Nanobody design against a four helix bundle protein from Ignavibacteria

The target is a four helix bundle protein from Ignavibacteria, or possibly one domain of it: MDKQQLLNRTKIFALEIINFVSLLPNNNVGNIISRQILKSGTSIGANYRAACRAKSKDDFRYKIKIVEEEADETLYWLQLIFESKILTDVLVEKLIKEADELTAIFTSISKTSRNS

The starting nanobody, numbered sequentially along its chain: DVQLVESGGGSVQAGGSLRLSCAASGRTSSLLAMAWFRQAPGKEREFVVAIYIEYGITSYADSVKGRFTISVDNAKDTVYLQMNSLKPEDTAVYYCAASLLASLGPKNMEYWGLGTQVTVSS

This is the structural model for those sequences.
Amino acid sequence: MDKQQLLNRTKIFALEIINFVSLLPNNNVGNIISRQILKSGTSIGANYRAACRAKSKDDFRYKIKIVEEEADETLYWLQLIFESKILTDVLVEKLIKEADELTAIFTSISKTSRNS
Amino acid sequence: DVQLVESGGGSVQAGGSLRLSCAASGRTSSLLAMAWFRQAPGKEREFVVAIYIEYGITSYADSVKGRFTISVDNAKDTVYLQMNSLKPEDTAVYYCAASLLASLGPKNMEYWGLGTQVTVSS
Repeated sequence: MDKQQLLNRTKIFALEIINFVSLLPNNNVGNIISRQILKSGTSIGANYRAACRAKSKDDFRYKIKIVEEEADETLYWLQLIFESKILTDVLVEKLIKEADELTAIFTSISKTSRNS
Repeated sequence: DVQLVESGGGSVQAGGSLRLSCAASGRTSSLLAMAWFRQAPGKEREFVVAIYIEYGITSYADSVKGRFTISVDNAKDTVYLQMNSLKPEDTAVYYCAASLLASLGPKNMEYWGLGTQVTVSS
């Protein structure tokens, strides 16, 4: 998977998160989780885009670590939504799988960047 | 529960153009991406292009950038592949594929068409 494909994939994930939060209940729990997951879920692509524009190897490594952390945090929020039964739609399961794959991808990129 | 039917294949001289279509039917509302793959004789199936249907975001293989264009109809159930400046190395069976997932690898494509032959002669 090349850089442009990953930029597109993280943008798609952000768009899917934006659409997804409309399915959460309009109550205290749903509103708080919506804010958290909107922030973390859209930050994955935003920080990866910034990493692709990094001015140095150290800047790149720093930004990729942020991307990895945002992906893992988004995975956590999605798992909470599913396991608490706030929403058990198949869409949540798809998003969990994607967030887990993105976390693994950026963990691998982080490892590679430390070896250069 | 999703069926994909390709059309538009055929024979053309190098430098020519063809337009492929892929019509999706069945439970299409859950599809995230539709893609074209191709397989030349004796080679592995390779990615050509994909579109994320609802968002219009596209990914192209380097070998086809600038020559091929993917688009989708207003109903979001038919994709087109405009192939311009065709080369003999574009000769292959072209397969339409569709996925519920964002990954564009062939292993993640849950639905496949039967393929349409494209032959480019020099």

Every structure and effect reported here comes from a model's prediction of the interface, not from measurement.

Step 1. S59F in CDR2 and S103T in CDR3 together make the nanobody far less likely to bind, by the model. Ser59 hydrogen-bonds to the target's Asn8, which phenylalanine cannot do, while Ser103 only grazes the target's Arg9 and Glu101. The variant has no reliable pose, and the two effects cannot be separated. The starting design remains the template.

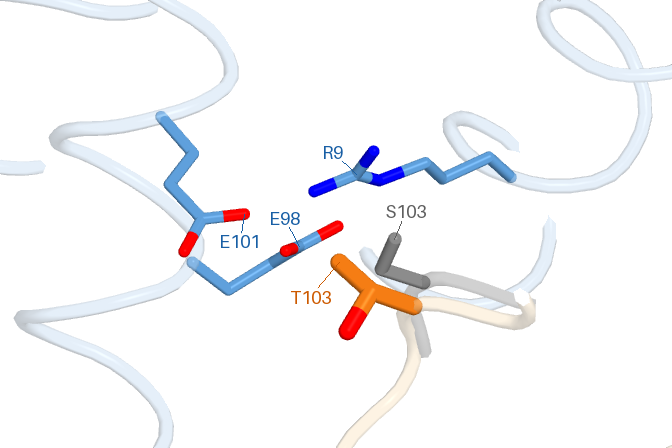
S103T laid onto the earlier pose near target Arg9, Glu98 and Glu101, with the old side chain gray, the new one orange and target residues blue. In every panel, a dashed line is a polar contact in that particular model; only those that persist from model to model count as bonds in the text.

Step 2. Y55F in CDR2 with N108D in CDR3 leaves predicted binding about as likely as before, and neither is kept. Phe55 retains tyrosine's packing on the target's Ile12, Leu15 and Glu16 but loses its hydrogen bonds to Glu16 and Asn19, suggesting that the ring matters more than the hydroxyl. Position 108 makes no steady contact either way.

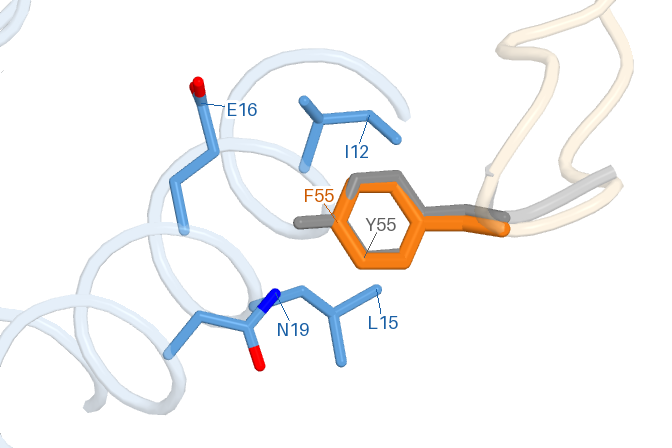
Y55F beside target Ile12, Leu15, Glu16 and Asn19.

Step 3. With Y52S in CDR2, the model finds binding much less likely and cannot place the nanobody confidently. Tyr52 rests on the target's Ile12, and serine is probably too small and polar to cover that hydrophobic side chain. The template stands.

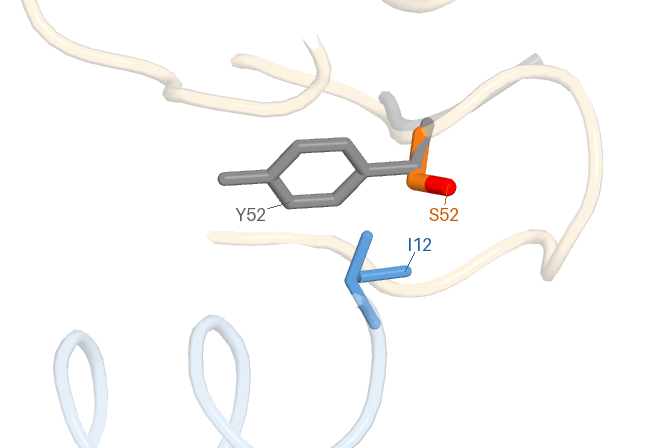
Y52S laid onto the earlier pose beside target Ile12.

Step 4. L100E in CDR3 makes no real difference to the predicted chance of binding and is set aside. Leu100 only brushes the target's Lys94, whereas glutamate packs against it and forms a salt bridge. The cost of stripping water from both charges may cancel the gain.

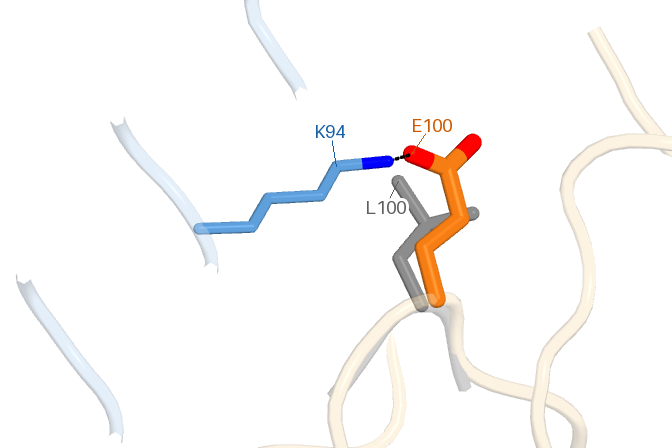
L100E beside target Lys94.

Step 5. Y55K makes binding far less likely in the model and is dropped. No dependable pose remains. Although lysine could in principle pair with the target's Glu16, its flexible, charged chain seems a poor substitute for a flat ring over Ile12 and Leu15.

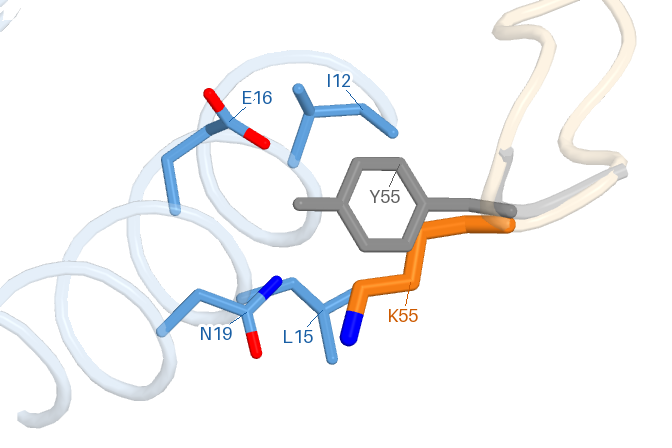
Y55K laid onto the earlier pose beside target Ile12, Leu15, Glu16 and Asn19.

Step 6. Y55W and S59T, both in CDR2, give a design the model rates less likely to bind, so the template stays. The pose is uncertain. Tryptophan may be too bulky for the tyrosine's site, or threonine's extra methyl may disturb the hydrogen bond to the target's Asn8.

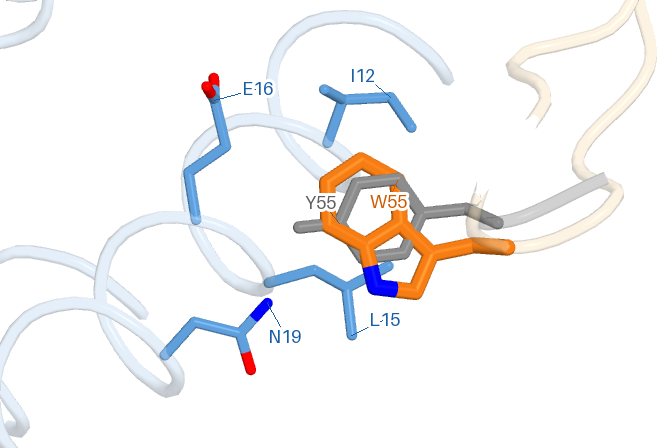
Y55W with target Ile12, Leu15, Glu16 and Asn19.

Step 7. After S30E in CDR1 and Y55H, predicted binding is much less likely, and both are discarded. Ser30 has only a glancing contact with the target's Lys94, and histidine offers Ile12 and Leu15 a smaller, more polar ring than tyrosine. Either change could be responsible for the loss of a clear pose.

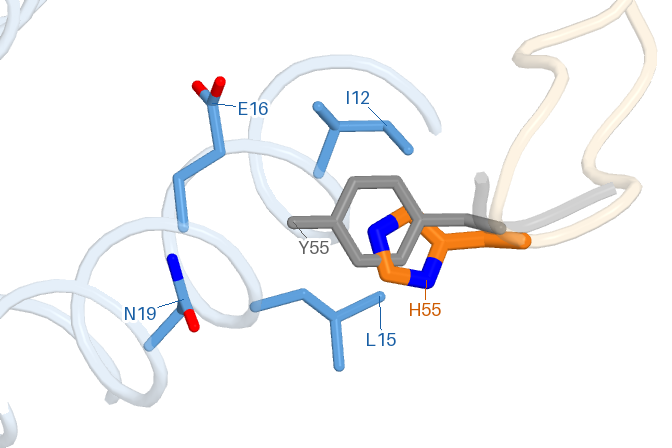
Y55H with target Ile12, Leu15, Glu16 and Asn19.

Step 8. L101G in CDR3 makes the nanobody more likely to bind, by the model, and gives a new template. Leu101 packs against the target's Lys97, while glycine merely skims Lys94. Reduced contact does not explain the gain, though glycine may let the loop settle more comfortably.

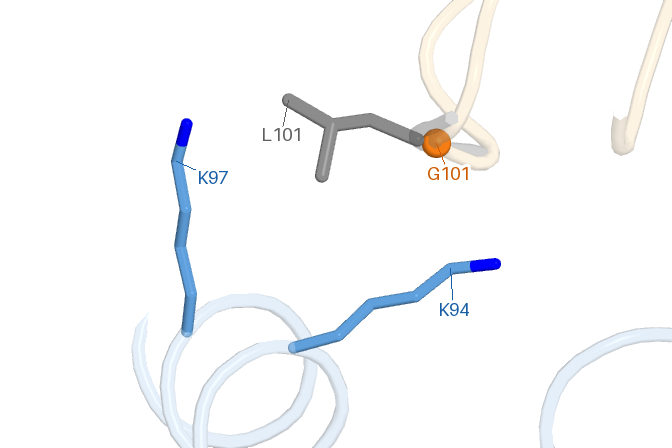
L101G near target Lys94 and Lys97.

Step 9. Y52D leaves the design far less likely to bind in the prediction and is not kept. The pose becomes unreliable, as with serine. Aspartate removes the ring from the target's Ile12 and would put a charge beside it, which nearby Arg9 apparently cannot offset.

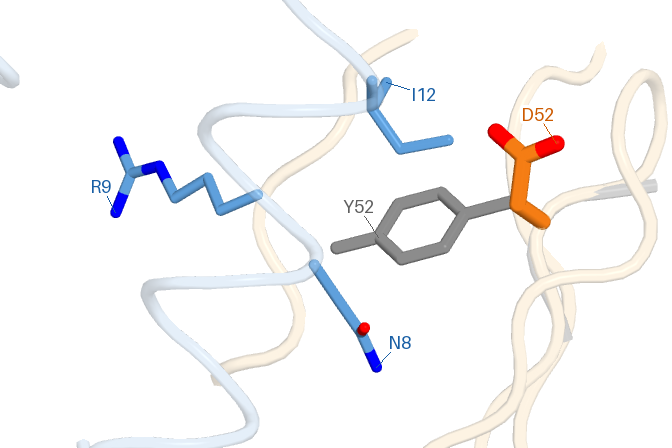
Y52D laid onto the earlier pose near target Asn8, Arg9 and Ile12.

Step 10. G105E in CDR3 raises the modelled likelihood of binding and joins the template. Gly105 has no steady partner, but glutamate just reaches the target's Met1, in a loop at the start of the chain. A polar interaction there may help, although the contact is thin evidence.

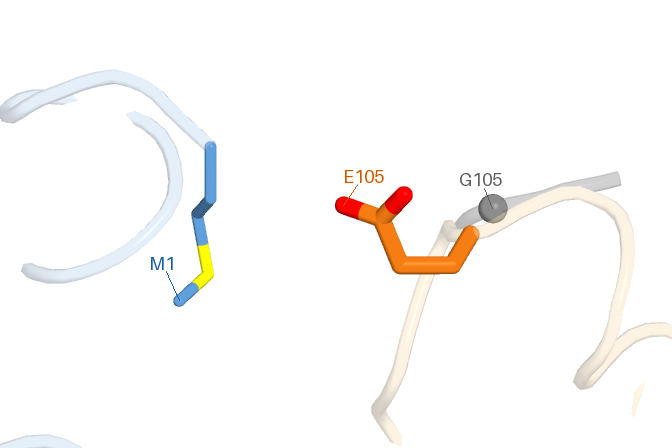
G105E near target Met1.

Step 11. With Y55I, binding is far less likely by the model, and the template keeps its tyrosine. No convincing pose emerges. Isoleucine is hydrophobic but short and branched, so covering the target's Ile12, Leu15 and Glu16 appears to need the reach and flat face shared by tyrosine and phenylalanine.

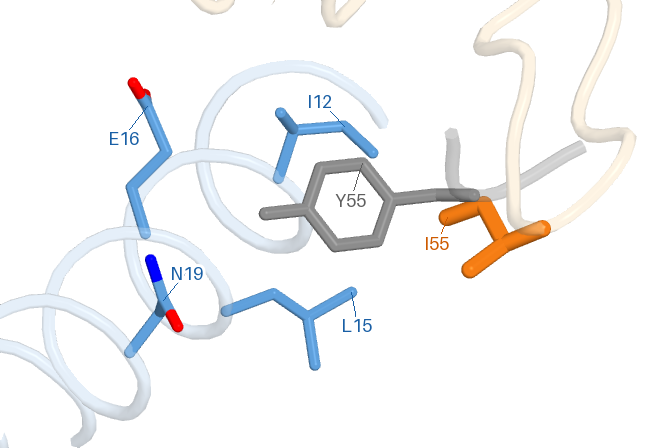
Y55I with target Ile12, Leu15, Glu16 and Asn19.

Step 12. T58A in CDR2 makes predicted binding more likely and is carried forward. Both residues hydrogen-bond to the target's Asn8 through their backbone, so that bond does not need the threonine side chain. The unchanged contact leaves the improvement unexplained.

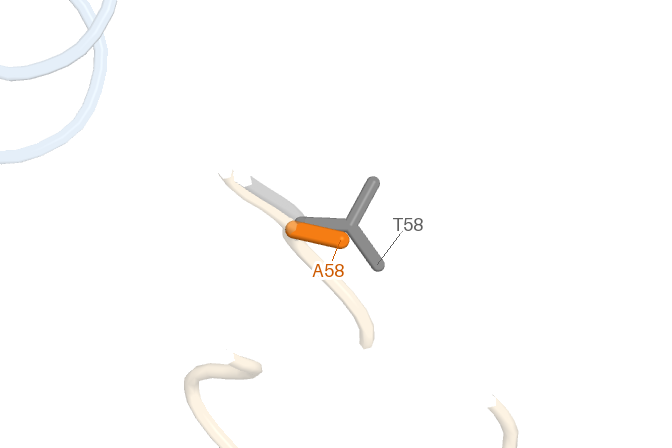
T58A, with no target residue close enough to be drawn.

Step 13. E54K in CDR2 and L100T in CDR3 produce a design the model considers more likely to bind, and both enter the template. Glu54 has no steady contact, whereas lysine forms a salt bridge with the target's Glu16. Thr100 preserves a backbone hydrogen bond that Leu100 by now makes to the target's Lys94. The charge reversal is a plausible explanation, but neither change is tested alone.

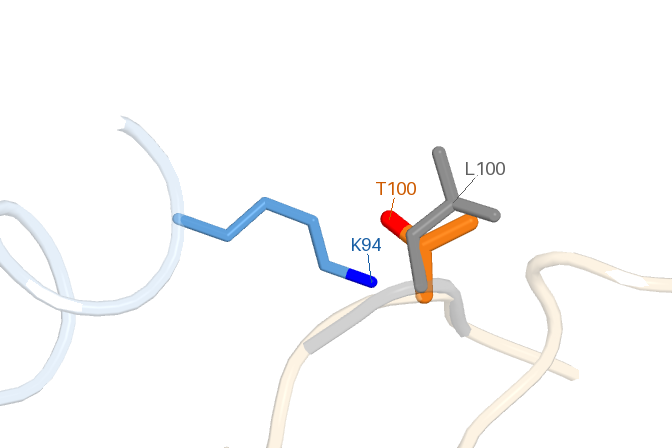
L100T beside target Lys94.

Step 14. E105W lowers the predicted chance of binding and is dropped. In the current template, Glu105 hydrogen-bonds to the backbone of the target's Met1, while tryptophan makes only slight contact with that residue. A hydrogen-bond acceptor seems more useful here than aromatic bulk.

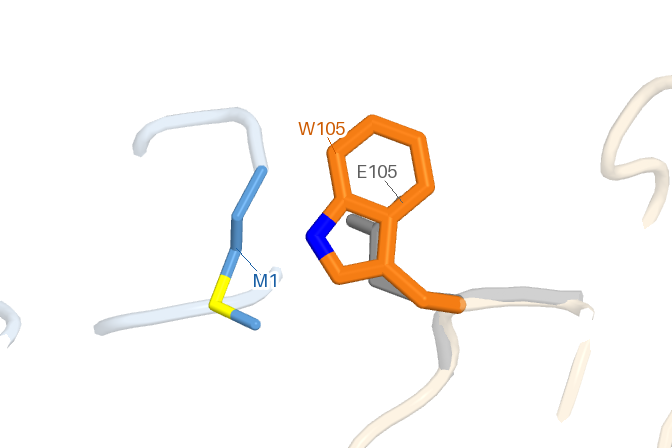
E105W near target Met1.

Step 15. L32W in CDR1 with N108D makes the nanobody more likely to bind, by the model, and both are kept. Leu32 packs on the target's Ile12, whereas the larger tryptophan spans Glu16 and Lys94. The nanobody's Ser30 also gains a backbone hydrogen bond to Lys94, and its Tyr52 gains packing on the target's Asn8. Position 108 still has no steady contact, so the visible differences point toward Trp32, though no variant isolates it.

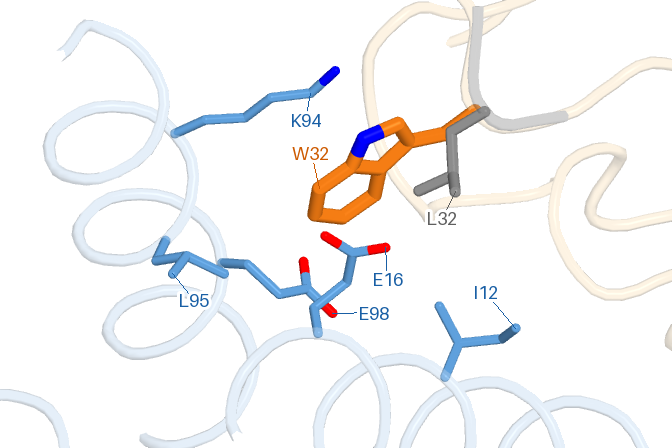
L32W among target Ile12, Glu16, Lys94, Leu95 and Glu98.

Step 16. I57S in CDR2 makes binding much less likely in the model, and the template is unchanged. Ile57 packs against the target's Asn8, Lys11 and Ile12. Serine trades this for backbone and side-chain hydrogen bonds to Asn8, while the nanobody's Ala58 loses its own bond to that residue. The new polar contacts apparently cannot replace the nonpolar packing.

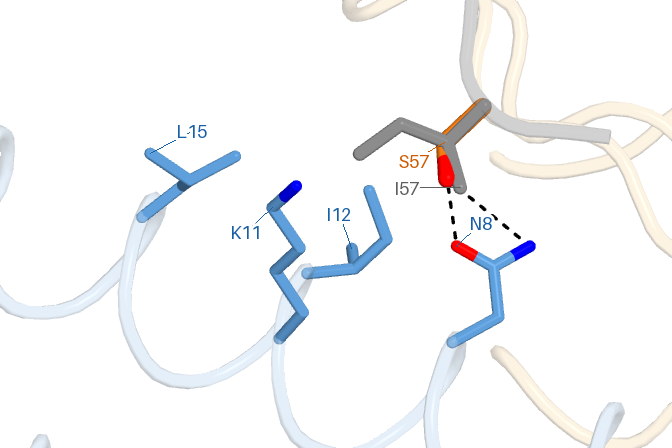
I57S beside target Asn8, Lys11, Ile12 and Leu15.

Step 17. For Y52R, the model finds binding far less likely, and the change is rejected. Tyr52 now lies against the target's Asn8, Arg9 and Ile12, and with arginine no trustworthy pose is found. Repulsion from Arg9 may contribute, but the similar results for serine and aspartate suggest that losing the ring is the shared problem.

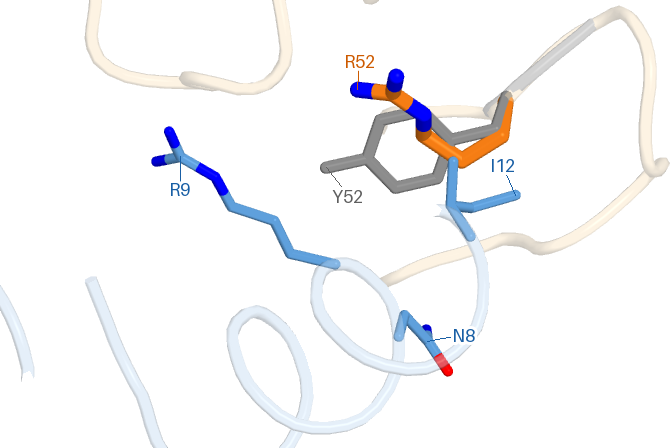
Y52R laid onto the earlier pose near target Asn8, Arg9 and Ile12.

The best design is the template from step 15, carrying L32W, E54K, T58A, L100T, L101G, G105E and N108D. By the model, it is far more likely to bind than the starting nanobody, and its interface is predicted with confidence.

Final sequence: DVQLVESGGGSVQAGGSLRLSCAASGRTSSLWAMAWFRQAPGKEREFVVAIYIKYGIASYADSVKGRFTISVDNAKDTVYLQMNSLKPEDTAVYYCAASTGASLEPKDMEYWGLGTQVTVSS

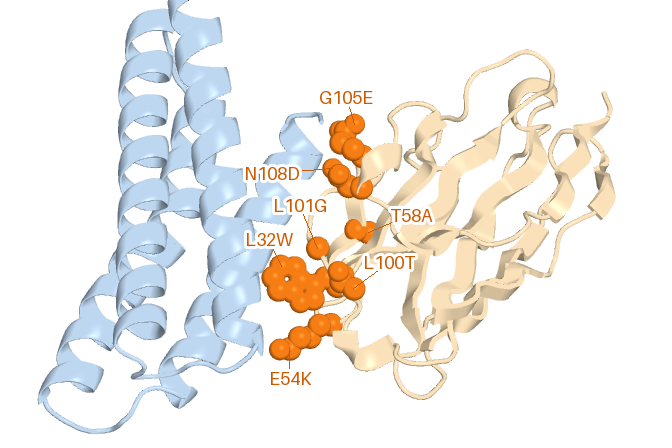
The whole final complex, with the target pale blue, the nanobody pale orange and side chains that differ from the start as orange spheres.

On this target, the predictions favor close packing by CDR2 on the helical face around Ile12. The nanobody's Tyr52, Tyr55 and Ile57 carry that contact, best served by tyrosine at 52, tyrosine or phenylalanine at 55, and a hydrophobic side chain at 57. Around them, the favored design hydrogen-bonds to the target's Asn8 through Ser59 and the backbone of a small Ala58, and meets the target's Glu16 with a positive Lys54 and a broad Trp32.

At the edges, the target's Lys94 is held by the backbones of nanobody residues 30 and 100, and a salt bridge to it from 100 brings no predicted advantage. In CDR3, the model prefers glycine at 101 and glutamate at 105, toward the target's Met1, while Ala102 and Leu104 pack on the target's Arg9 and Gln5. The predictions argue against small polar or charged residues at 52, lysine or isoleucine at 55, serine at 57 and tryptophan at 105. Histidine or tryptophan at 55 and larger residues at 59 are also suspect, though they are tested only alongside other changes.